Nanobody mutations against a WbuC family cupin protein

The target is a cupin fold metalloprotein of the WbuC family, from the Parcubacteria group.

Target sequence: MPFTVIDDKLMNDVTAAAQNSSRRRSLYNFHTGNEDKVHRMLNVIEPDSYIQPHKHEDPDKVEVFIPLRGKLLMVIFADDGRIAEHIVIKAGETSPWGVEVPPKTWHMTLALEPDTAVYEVVEGPWDPTTHKKYPTWAPPEDDKEAAKAFIAKIRQELMLY

Starting nanobody, numbered sequentially along the chain: QVQLVETGGGLVQAGGSLRLSCAASGSIFRLLSMGWFRQAPGKEREFVATISRNGKNTYYADSVKGRFTISRDNGKNMVYLQMHSLKPEDTAIYYCAANFELGAVRPEDYHYWGQGTQVTVSS

Co-folded model of the target and the binder:
Amino acid sequence: MPFTVIDDKLMNDVTAAAQNSSRRRSLYNFHTGNEDKVHRMLNVIEPDSYIQPHKHEDPDKVEVFIPLRGKLLMVIFADDGRIAEHIVIKAGETSPWGVEVPPKTWHMTLALEPDTAVYEVVEGPWDPTTHKKYPTWAPPEDDKEAAKAFIAKIRQELMLY
Amino acid sequence: QVQLVETGGGLVQAGGSLRLSCAASGSIFRLLSMGWFRQAPGKEREFVATISRNGKNTYYADSVKGRFTISRDNGKNMVYLQMHSLKPEDTAIYYCAANFELGAVRPEDYHYWGQGTQVTVSS
């Protein structure tokens, strides 16, 4: 088959991995090499998964987020960590359908429903030392108590339960 | 939905060679990136090597570059770690692991694990 199909089997397999993952998410890469110019991913995210706020700068990268299932919160932060903008995207019915995040933009992705599945596109190539920049005002992923508190703070500030 | 079983461990003299095998069972093997990790006594589990699902992209820990080669045979559902120029510090339990993500190097990024096989390198 000349297509690579995002079907129920793929969705279910990645979802099962996410549910059993210590980071409470699982990301399937459609590309097979870090040097690929276009990275495409299926990211299944549970609501307690903390994806550390970050930006793509030097190299600058545009990133696209299209929820296929569930409900996604996207947050943009000012340089000092204040919430500058946010958008909630419920997959499957009406606008909004997705977002594009420009380079050099502090952003965070948070699932608002169980088993939220997001189709993501980001520019390549990927280099683990340069791909993401992290701010000082957000906890690292491995500080689980601080990460949990940070998620709670975001939900409280945005009045999302 | 995938089970991983390592074989090929054993005792080998320093400077010697050994090939580890990982047999995968289950329908999703061809969707998975595969990796090898190792754990010496009293140490944390450390990354050794990873290979993309199509076998064309590999990444190695600095400590094993040039000495170890990861490969896979998708027709036989097998992953291999060919080890050359073995050193006593390579002594560890070696684990086969899998996830959907390309290029992952942390143990917590991997969803499926084998039971491990012991490699002992004598001086």
């Amino acid at each position: 088959m000349p297509f690579t199909v995002i079907d129920d089997k793929l969705m279910n397999d990645v979802t099962a991995a996410a549910q059993n993952s210590s980071r409470r998410r699982s990301l399937y890469n459609f590309h097979t090499g870090n040097e690929d110019k276009v990275h495409r991913m299926l990211n299944v995210i549970e609501p307690d998964s903390y994806i550390q706020p970050h930006k793509h700068e030097d190299p600058d990268k545009v990133e696209v987020f299209i929820p296929l299932r569930g409900k996604l919160l996207m947050v943009i932060f000012a340089d000092d960590g204040r919430i500058a903008e946010h958008i909630v995207i419920k997959a499957g019915e009406t606008s909004p359908w997705g977002v594009e995040v420009p380079p050099k933009t502090w952003h965070m992705t948070l699932a608002l429903e169980p088993d939220t599945a997001v189709y993501e596109v980001v520019e390549g190539p990927w280099d683990p030392t340069t791909h993401k920049k992290y701010p000082t005002w957000a906890p690292p992923e491995d500080d689980k108590e601080a990460a949990k508190a940070f998620i709670a703070k975001i939900r409280q500030e945005l009045m999302l339960y | 939905q995938v089970q991983l079983v390592e074989t090929g461990g054993g005792l080998v003299q320093a400077g010697g060679s050994l090939r580890l095998s990982c047999a995968a069972s289950g329908s999703i093997f061809r969707l998975l990136s595969m990796g090898w990790f190792r754990q010496a006594p009293g140490k944390e589990r450390e990354f050794v090597a990873t290979i993309s699902r199509n076998g064309k992209n590999t990444y190695y820990a600095d400590s094993v570059k040039g000495r170890f080669t990861i490969s896979r045979d998708n027709g036989k559902n097998m992953v291999y770690l060919q080890m050359h120029s073995l050193k006593p510090e390579d002594t560890a339990i070696y684990y086969c692991a899998a996830n959907f993500e390309l290029g992952a190097v942390r143990p917590e990024d991997y969803h499926y694990w084998g039971q491990g096989t012991q490699v002992t390198v004598s001086s």

All structures and binding effects here are predicted by computation, not measured.

The first trial is N57->S + F100->E + L102->H, in the binder's CDR2 and CDR3. The starting design, our initial baseline, has no reliable placement on the target, so the old residues have no known partners. On a quick pass, the prediction is that this hurts binding. The variant has no reliable placement either, so contacts cannot say why.

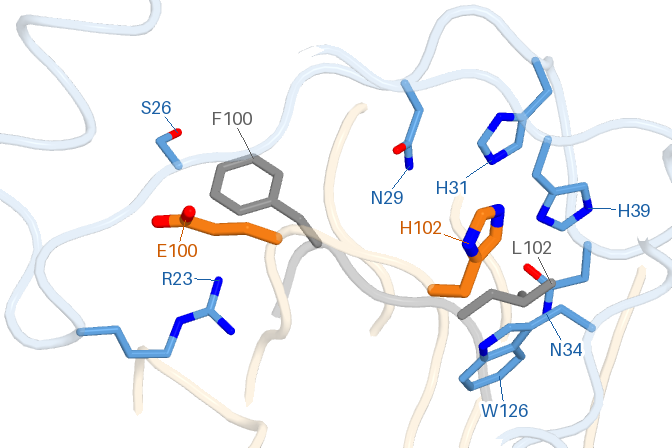
F100->E + L102->H near target R23, N29 and H31, with the old binder overlaid on the new pose, old side chains gray, new ones orange and target residues blue. Each close-up shows one of several predicted models, with close polar atoms joined by dashes; some don't hold up in repeat predictions, and the text doesn't count them.

Next, N57->Y puts an aromatic ring at the same unplaced CDR2 position. Given this mutation, the variant is expected to roughly equal the baseline. Its pose remains uncertain, and the asparagine stays.

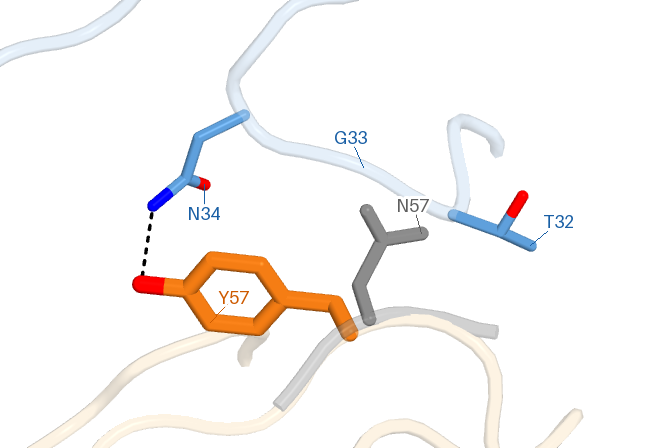
N57->Y with target T32, G33 and N34.

N54->D + V105->I + H111->E adds acids to CDR2 and CDR3 and enlarges a valine, again at positions without known partners. Should these be adopted, the target is predicted to be held more weakly. No dependable interface emerges to explain it.

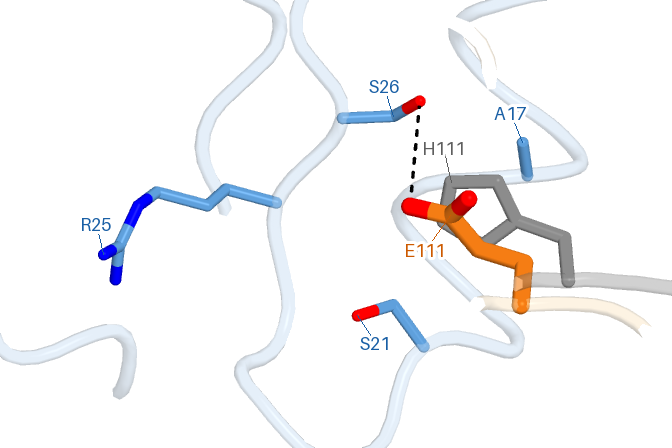
H111->E with target A17, S21, R25 and S26.

L102->M trades the still unplaced CDR3 leucine for a longer, flexible side chain. Swap it in and the modelled binder ends up weaker. The pose is unresolved, so the reason is unknown.

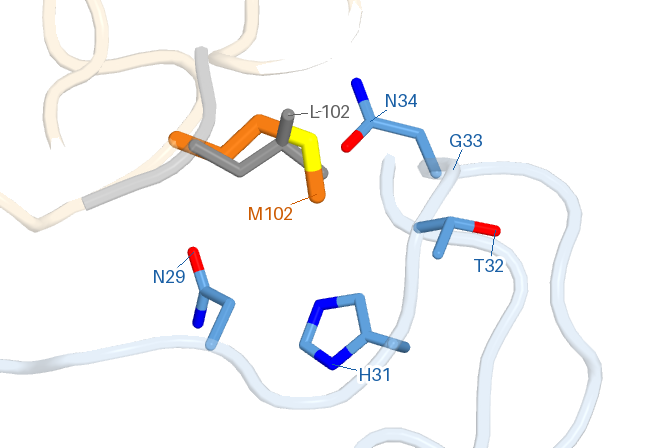
L102->M with target N29 and H31 through N34.

L31->R + E108->L adds a positive charge to CDR1 and removes a negative one from CDR3, neither with an established contact. This variant is a keeper, predicted to bind better, and becomes the baseline. It has a credible pose: binder R31 forms a salt bridge with D13 and leans on L10 in a target helix, though near the positive K9, while binder L108 touches target D142. Both changes plausibly suit acidic neighbors, but their effects cannot be separated.

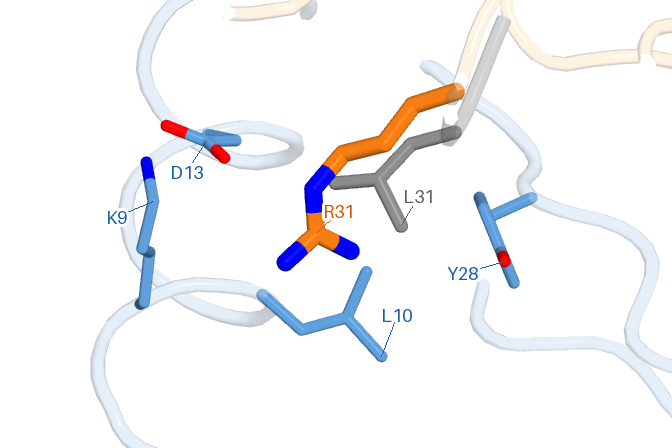
L31->R with target K9, L10, D13 and Y28.

R106->Y + L108->I alters CDR3, where R106 pairs with target E141, close to the like charges of R23 and R25, and L108 touches target D142. At a quick look, the prediction is for poorer binding. The pose becomes uncertain again, perhaps because tyrosine cannot replace the salt bridge.

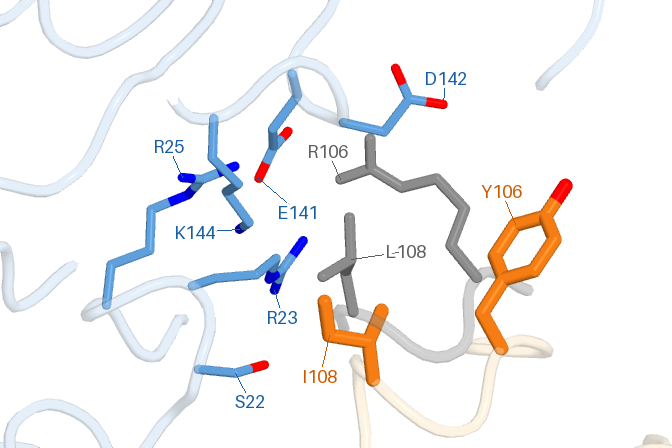
R106->Y + L108->I with target R23, R25, E141 and D142.

In R53->N + N57->L + L108->T, the old R53 lies against target Y28 and hydrogen bonds to it and to the N29 backbone. Binder N57 bonds to the target's T32 backbone, and L108 touches its D142. With these mutations, the variant is expected to fall far short of the baseline. No reliable pose survives. Asparagine may be too short at 53, and leucine's side chain cannot hydrogen bond at 57.

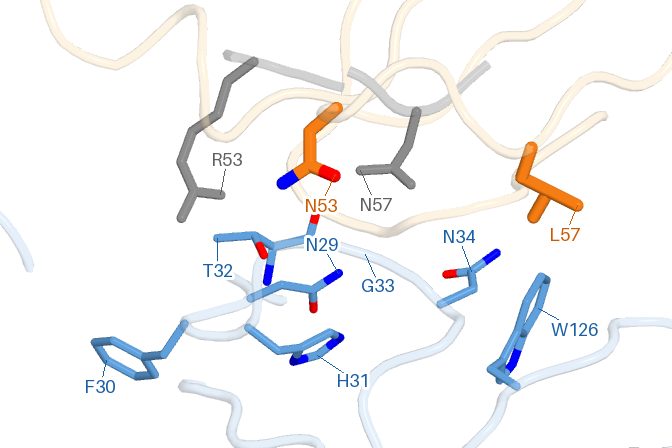
R53->N + N57->L with target N29 through N34.

L102->V shortens a CDR3 residue that makes a backbone hydrogen bond to target N29 and rests against N29, G33 and N34. If it is adopted, the target is predicted to be held much more tightly, so this is the new baseline. Valine keeps the backbone bond and nestles against target N29, H31, T32 and G33. Binder S52 and N54 also reach target T32, although binder E101 loses a backbone bond to target L27. A compact side chain probably lets both CDRs settle closer to this loop, which also fits the poorer result with methionine.

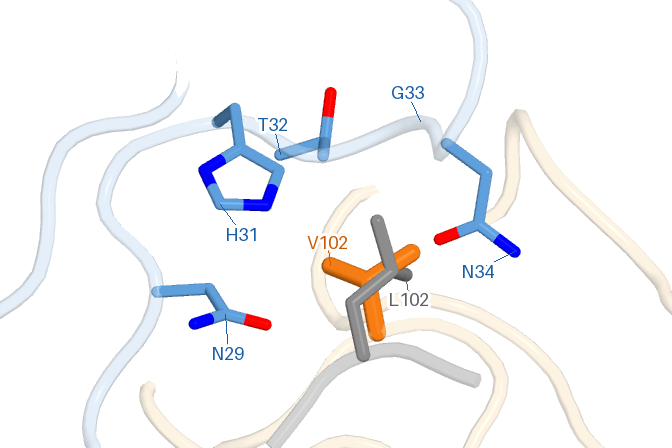
L102->V with target N29 and H31 through N34.

Now take R31->P + G103->S + D109->A. Binder R31 touches target L10 and pairs with D13, G103 grazes target N34, and D109 pairs with target R23. Swap these in and the computed binding ends up far weaker. P31 and A109 make no lasting contact. S103 hydrogen bonds to target N34, but binder Y59 loses its hold on that residue, and binder S52 leaves target T32. Lost contacts at several sites probably outweigh the new bonds, including one from binder S27 to target K9.

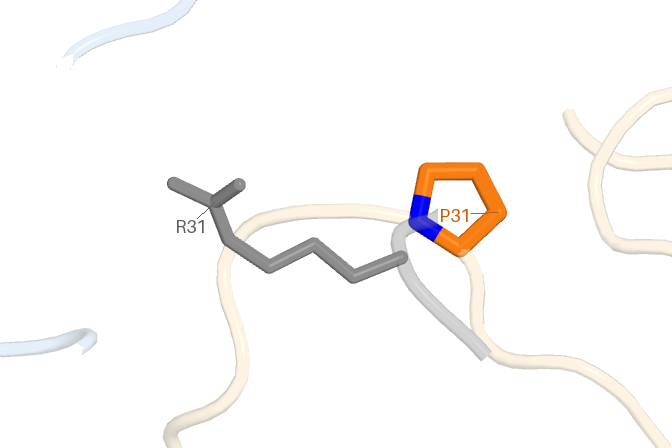
R31->P, with the old binder overlaid on the new pose and no target residue close enough to draw.

L108->K + D109->Y replaces a leucine lying against target R23 and E141, and the aspartate paired with R23. This variant is predicted to bring no real gain or loss, so the baseline stays. K108 forms salt bridges with target E141 and D142, and both new residues touch R23. The bridges from binder positions 109 and 31 disappear, so gains and losses may cancel.

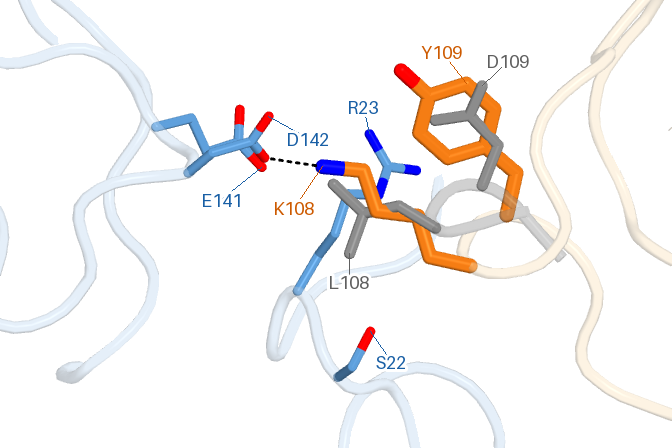
L108->K + D109->Y with target R23, E141 and D142.

R31->K + E101->Q + V102->L changes R31, on target L10 and D13; E101, paired with target R23 and touching L27; and V102, in the target's N29 to G33 stretch. The quick verdict is a large predicted loss of binding. K31 keeps the D13 bridge but leaves L10, Q101 has only a backbone bond to L27, and L102 misses H31. CDR2 also loses contacts with target T32 and N34. Restoring leucine likely undoes the earlier gain, and the missing R23 bridge may add to that.

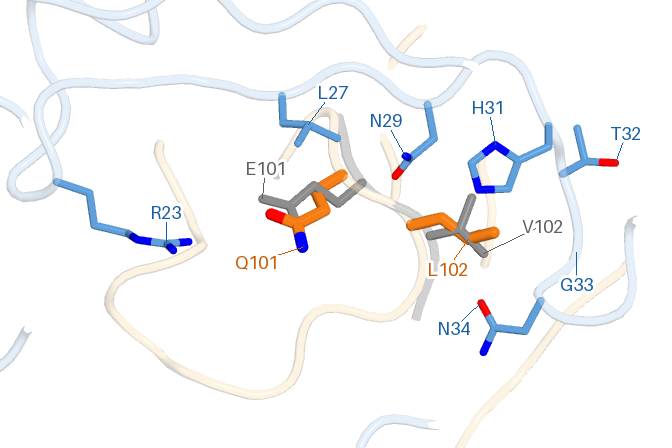
V102->L + E101->Q with target R23, L27, N29, H31 and T32.

With S52->T + R53->W + E101->I, the old S52 touches target T32, R53 bonds to the target backbone at N29 and F30, and E101 meets target R23 and L27. The variant is expected to bind far less well than the baseline. It cannot be placed reliably. Replacing charged residues with hydrophobic ones may remove polar anchors.

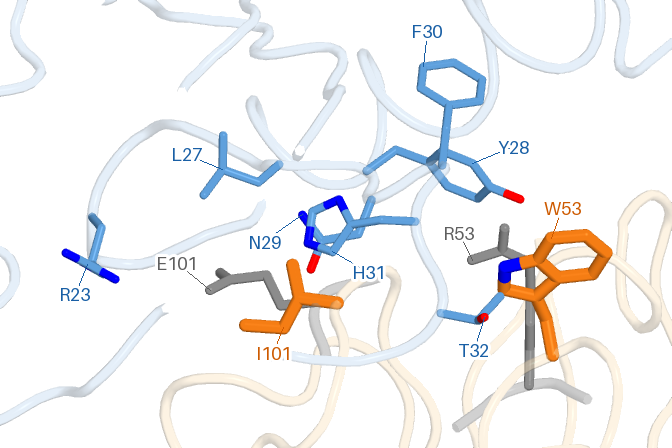
R53->W + E101->I with target R23 and L27 through T32.

Next comes N54->D + F100->L + L108->V. Binder N54 bonds to target T32, F100 sits among target D13, V14, A17 and Y28 with a backbone bond to N29, and L108 touches target R23 and E141. Should these go in, the modelled grip is weaker. D54 keeps its contacts, and V108 leaves E141 but gains a backbone bond to R23. L100 retains V14, Y28 and the N29 bond while losing D13 and A17. Despite new contacts elsewhere, leucine may underfill the space between the target's helix and strand.

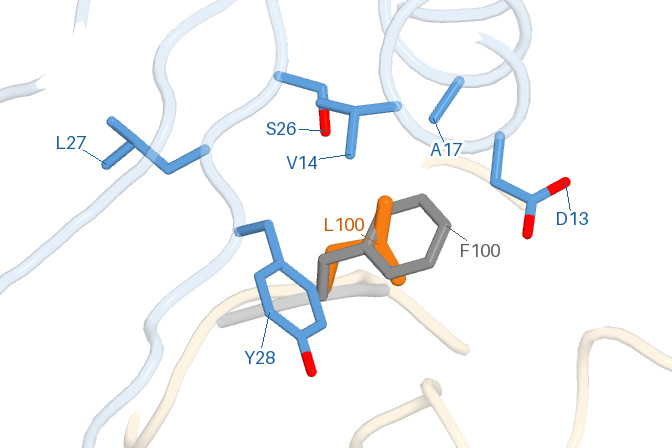
F100->L with target D13, V14, A17 and Y28.

S52->N + E101->V + H111->F involves S52 on target T32, E101 on target R23 and L27, and H111, which touches target A17, S21 and S26 and hydrogen bonds to S26. Make these swaps and predicted binding ends up much weaker. V101 touches L27 and N29 without the salt bridge, and F111 keeps its neighbors without the hydrogen bond. N52 bonds to the T32 backbone, but binder N54 and N57 lose contacts with that loop. Hydrophobic contact seems a poor substitute for the polar pairings.

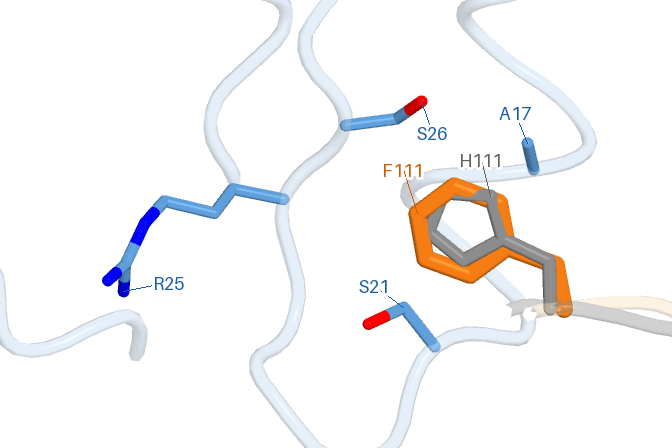
H111->F with target A17, S21, R25 and S26.

L108->I on its own reshapes the side chain against target R23 and E141. This variant is computed to be neither a gain nor a loss, and is not carried forward. Isoleucine touches only R23, suggesting the E141 contact here matters little. It also makes R106->Y the likelier cause of that earlier pair's loss, though the baseline was different then.

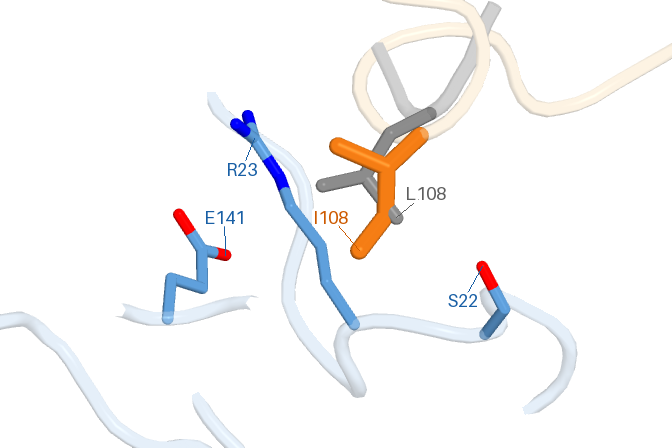
L108->I with target S22, R23 and E141.

R53->N + F100->R replaces the arginine bonded to the target's N29 and F30 backbone, and the phenylalanine between its helix and Y28. On a quick pass, predicted binding suffers badly. The pose is no longer dependable. A charge probably fits poorly beside target V14 and A17, and the shortened residue 53 may contribute.

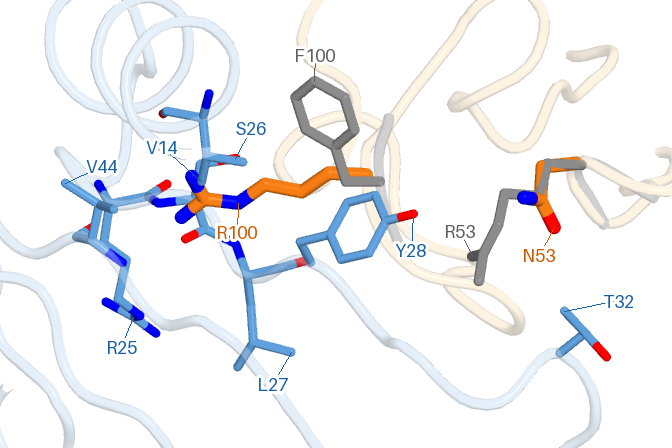
F100->R + R53->N with target V14, Y28 and T32, the variant overlaid on the earlier design's pose.

R53->K + L108->I + D109->T changes that same backbone-bonding arginine, the leucine on target R23 and E141, and the aspartate paired with R23. Given these mutations, the variant is expected to surpass the baseline, and it takes over. K53 bonds to the target backbone at N29 and H31 and touches T32, while I108 and T109 rest against R23. Binder S27 bonds to target K9, and binder R31 loses both its D13 bridge and its closeness to K9. Since L108->I alone is neutral, lysine's fit to the loop is a plausible cause, but T109 or the combination could matter too.

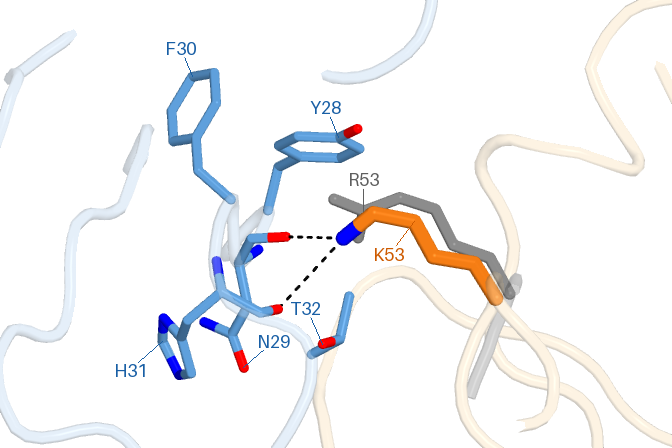
R53->K with target Y28 through T32.

S52->D + K53->Q alters the serine touching target T32 and the lysine bonded to the backbone nearby. Should it be adopted, the target is predicted to be held far more weakly, so the baseline stands. D52 only brushes T32, Q53 has no persistent partner, and binder N54 loses T32 too. Binder R31 regains target D13, but that apparently cannot offset CDR2 loosening from the loop.

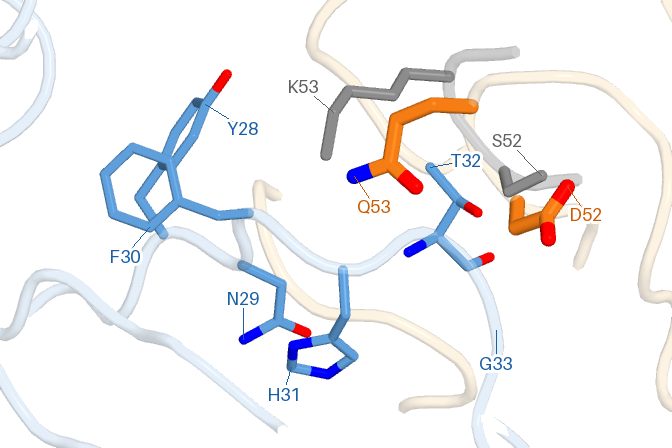
K53->Q + S52->D with target Y28 through G33.

The best design overall carries L31->R + R53->K + L102->V + E108->I + D109->T. It has a confidently modelled interface and is predicted to bind far better than the start.

Final sequence: QVQLVETGGGLVQAGGSLRLSCAASGSIFRRLSMGWFRQAPGKEREFVATISKNGKNTYYADSVKGRFTISRDNGKNMVYLQMHSLKPEDTAIYYCAANFEVGAVRPITYHYWGQGTQVTVSS

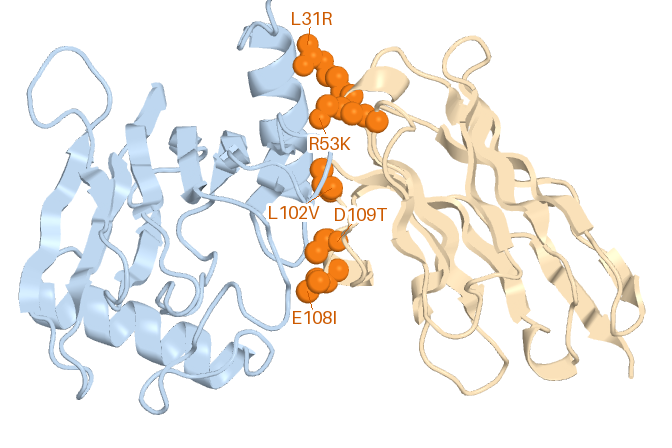
The whole final complex, target pale blue and binder pale orange, with side chains that differ from the start as orange spheres.

The predictions favor a close fit to the target's strand and loop from L27 to N34. The clearest preference is compact valine at binder 102, the only mutation to improve predicted binding alone. Beside it, CDR2 seems to need a long, positive residue at 53 to reach the target backbone, a small S52, and hydrogen bonds from N54, N57 and Y59. Aromatic F100 fills the space by target V14, A17 and Y28, while H111 bonds to target S26.

Around the edges, the predictions favor acidic E101 facing target R23 and basic R106 facing target E141. Binder 108 and 109 tolerate varied side chains, and the salt bridges from 31 and 109 appear dispensable. Avoid longer residues at 102. On the less certain evidence of combined mutations, also avoid enlarging 52, putting a neutral residue at 53, replacing the ring at 100, or stripping the polar groups from 101, 106 and 111.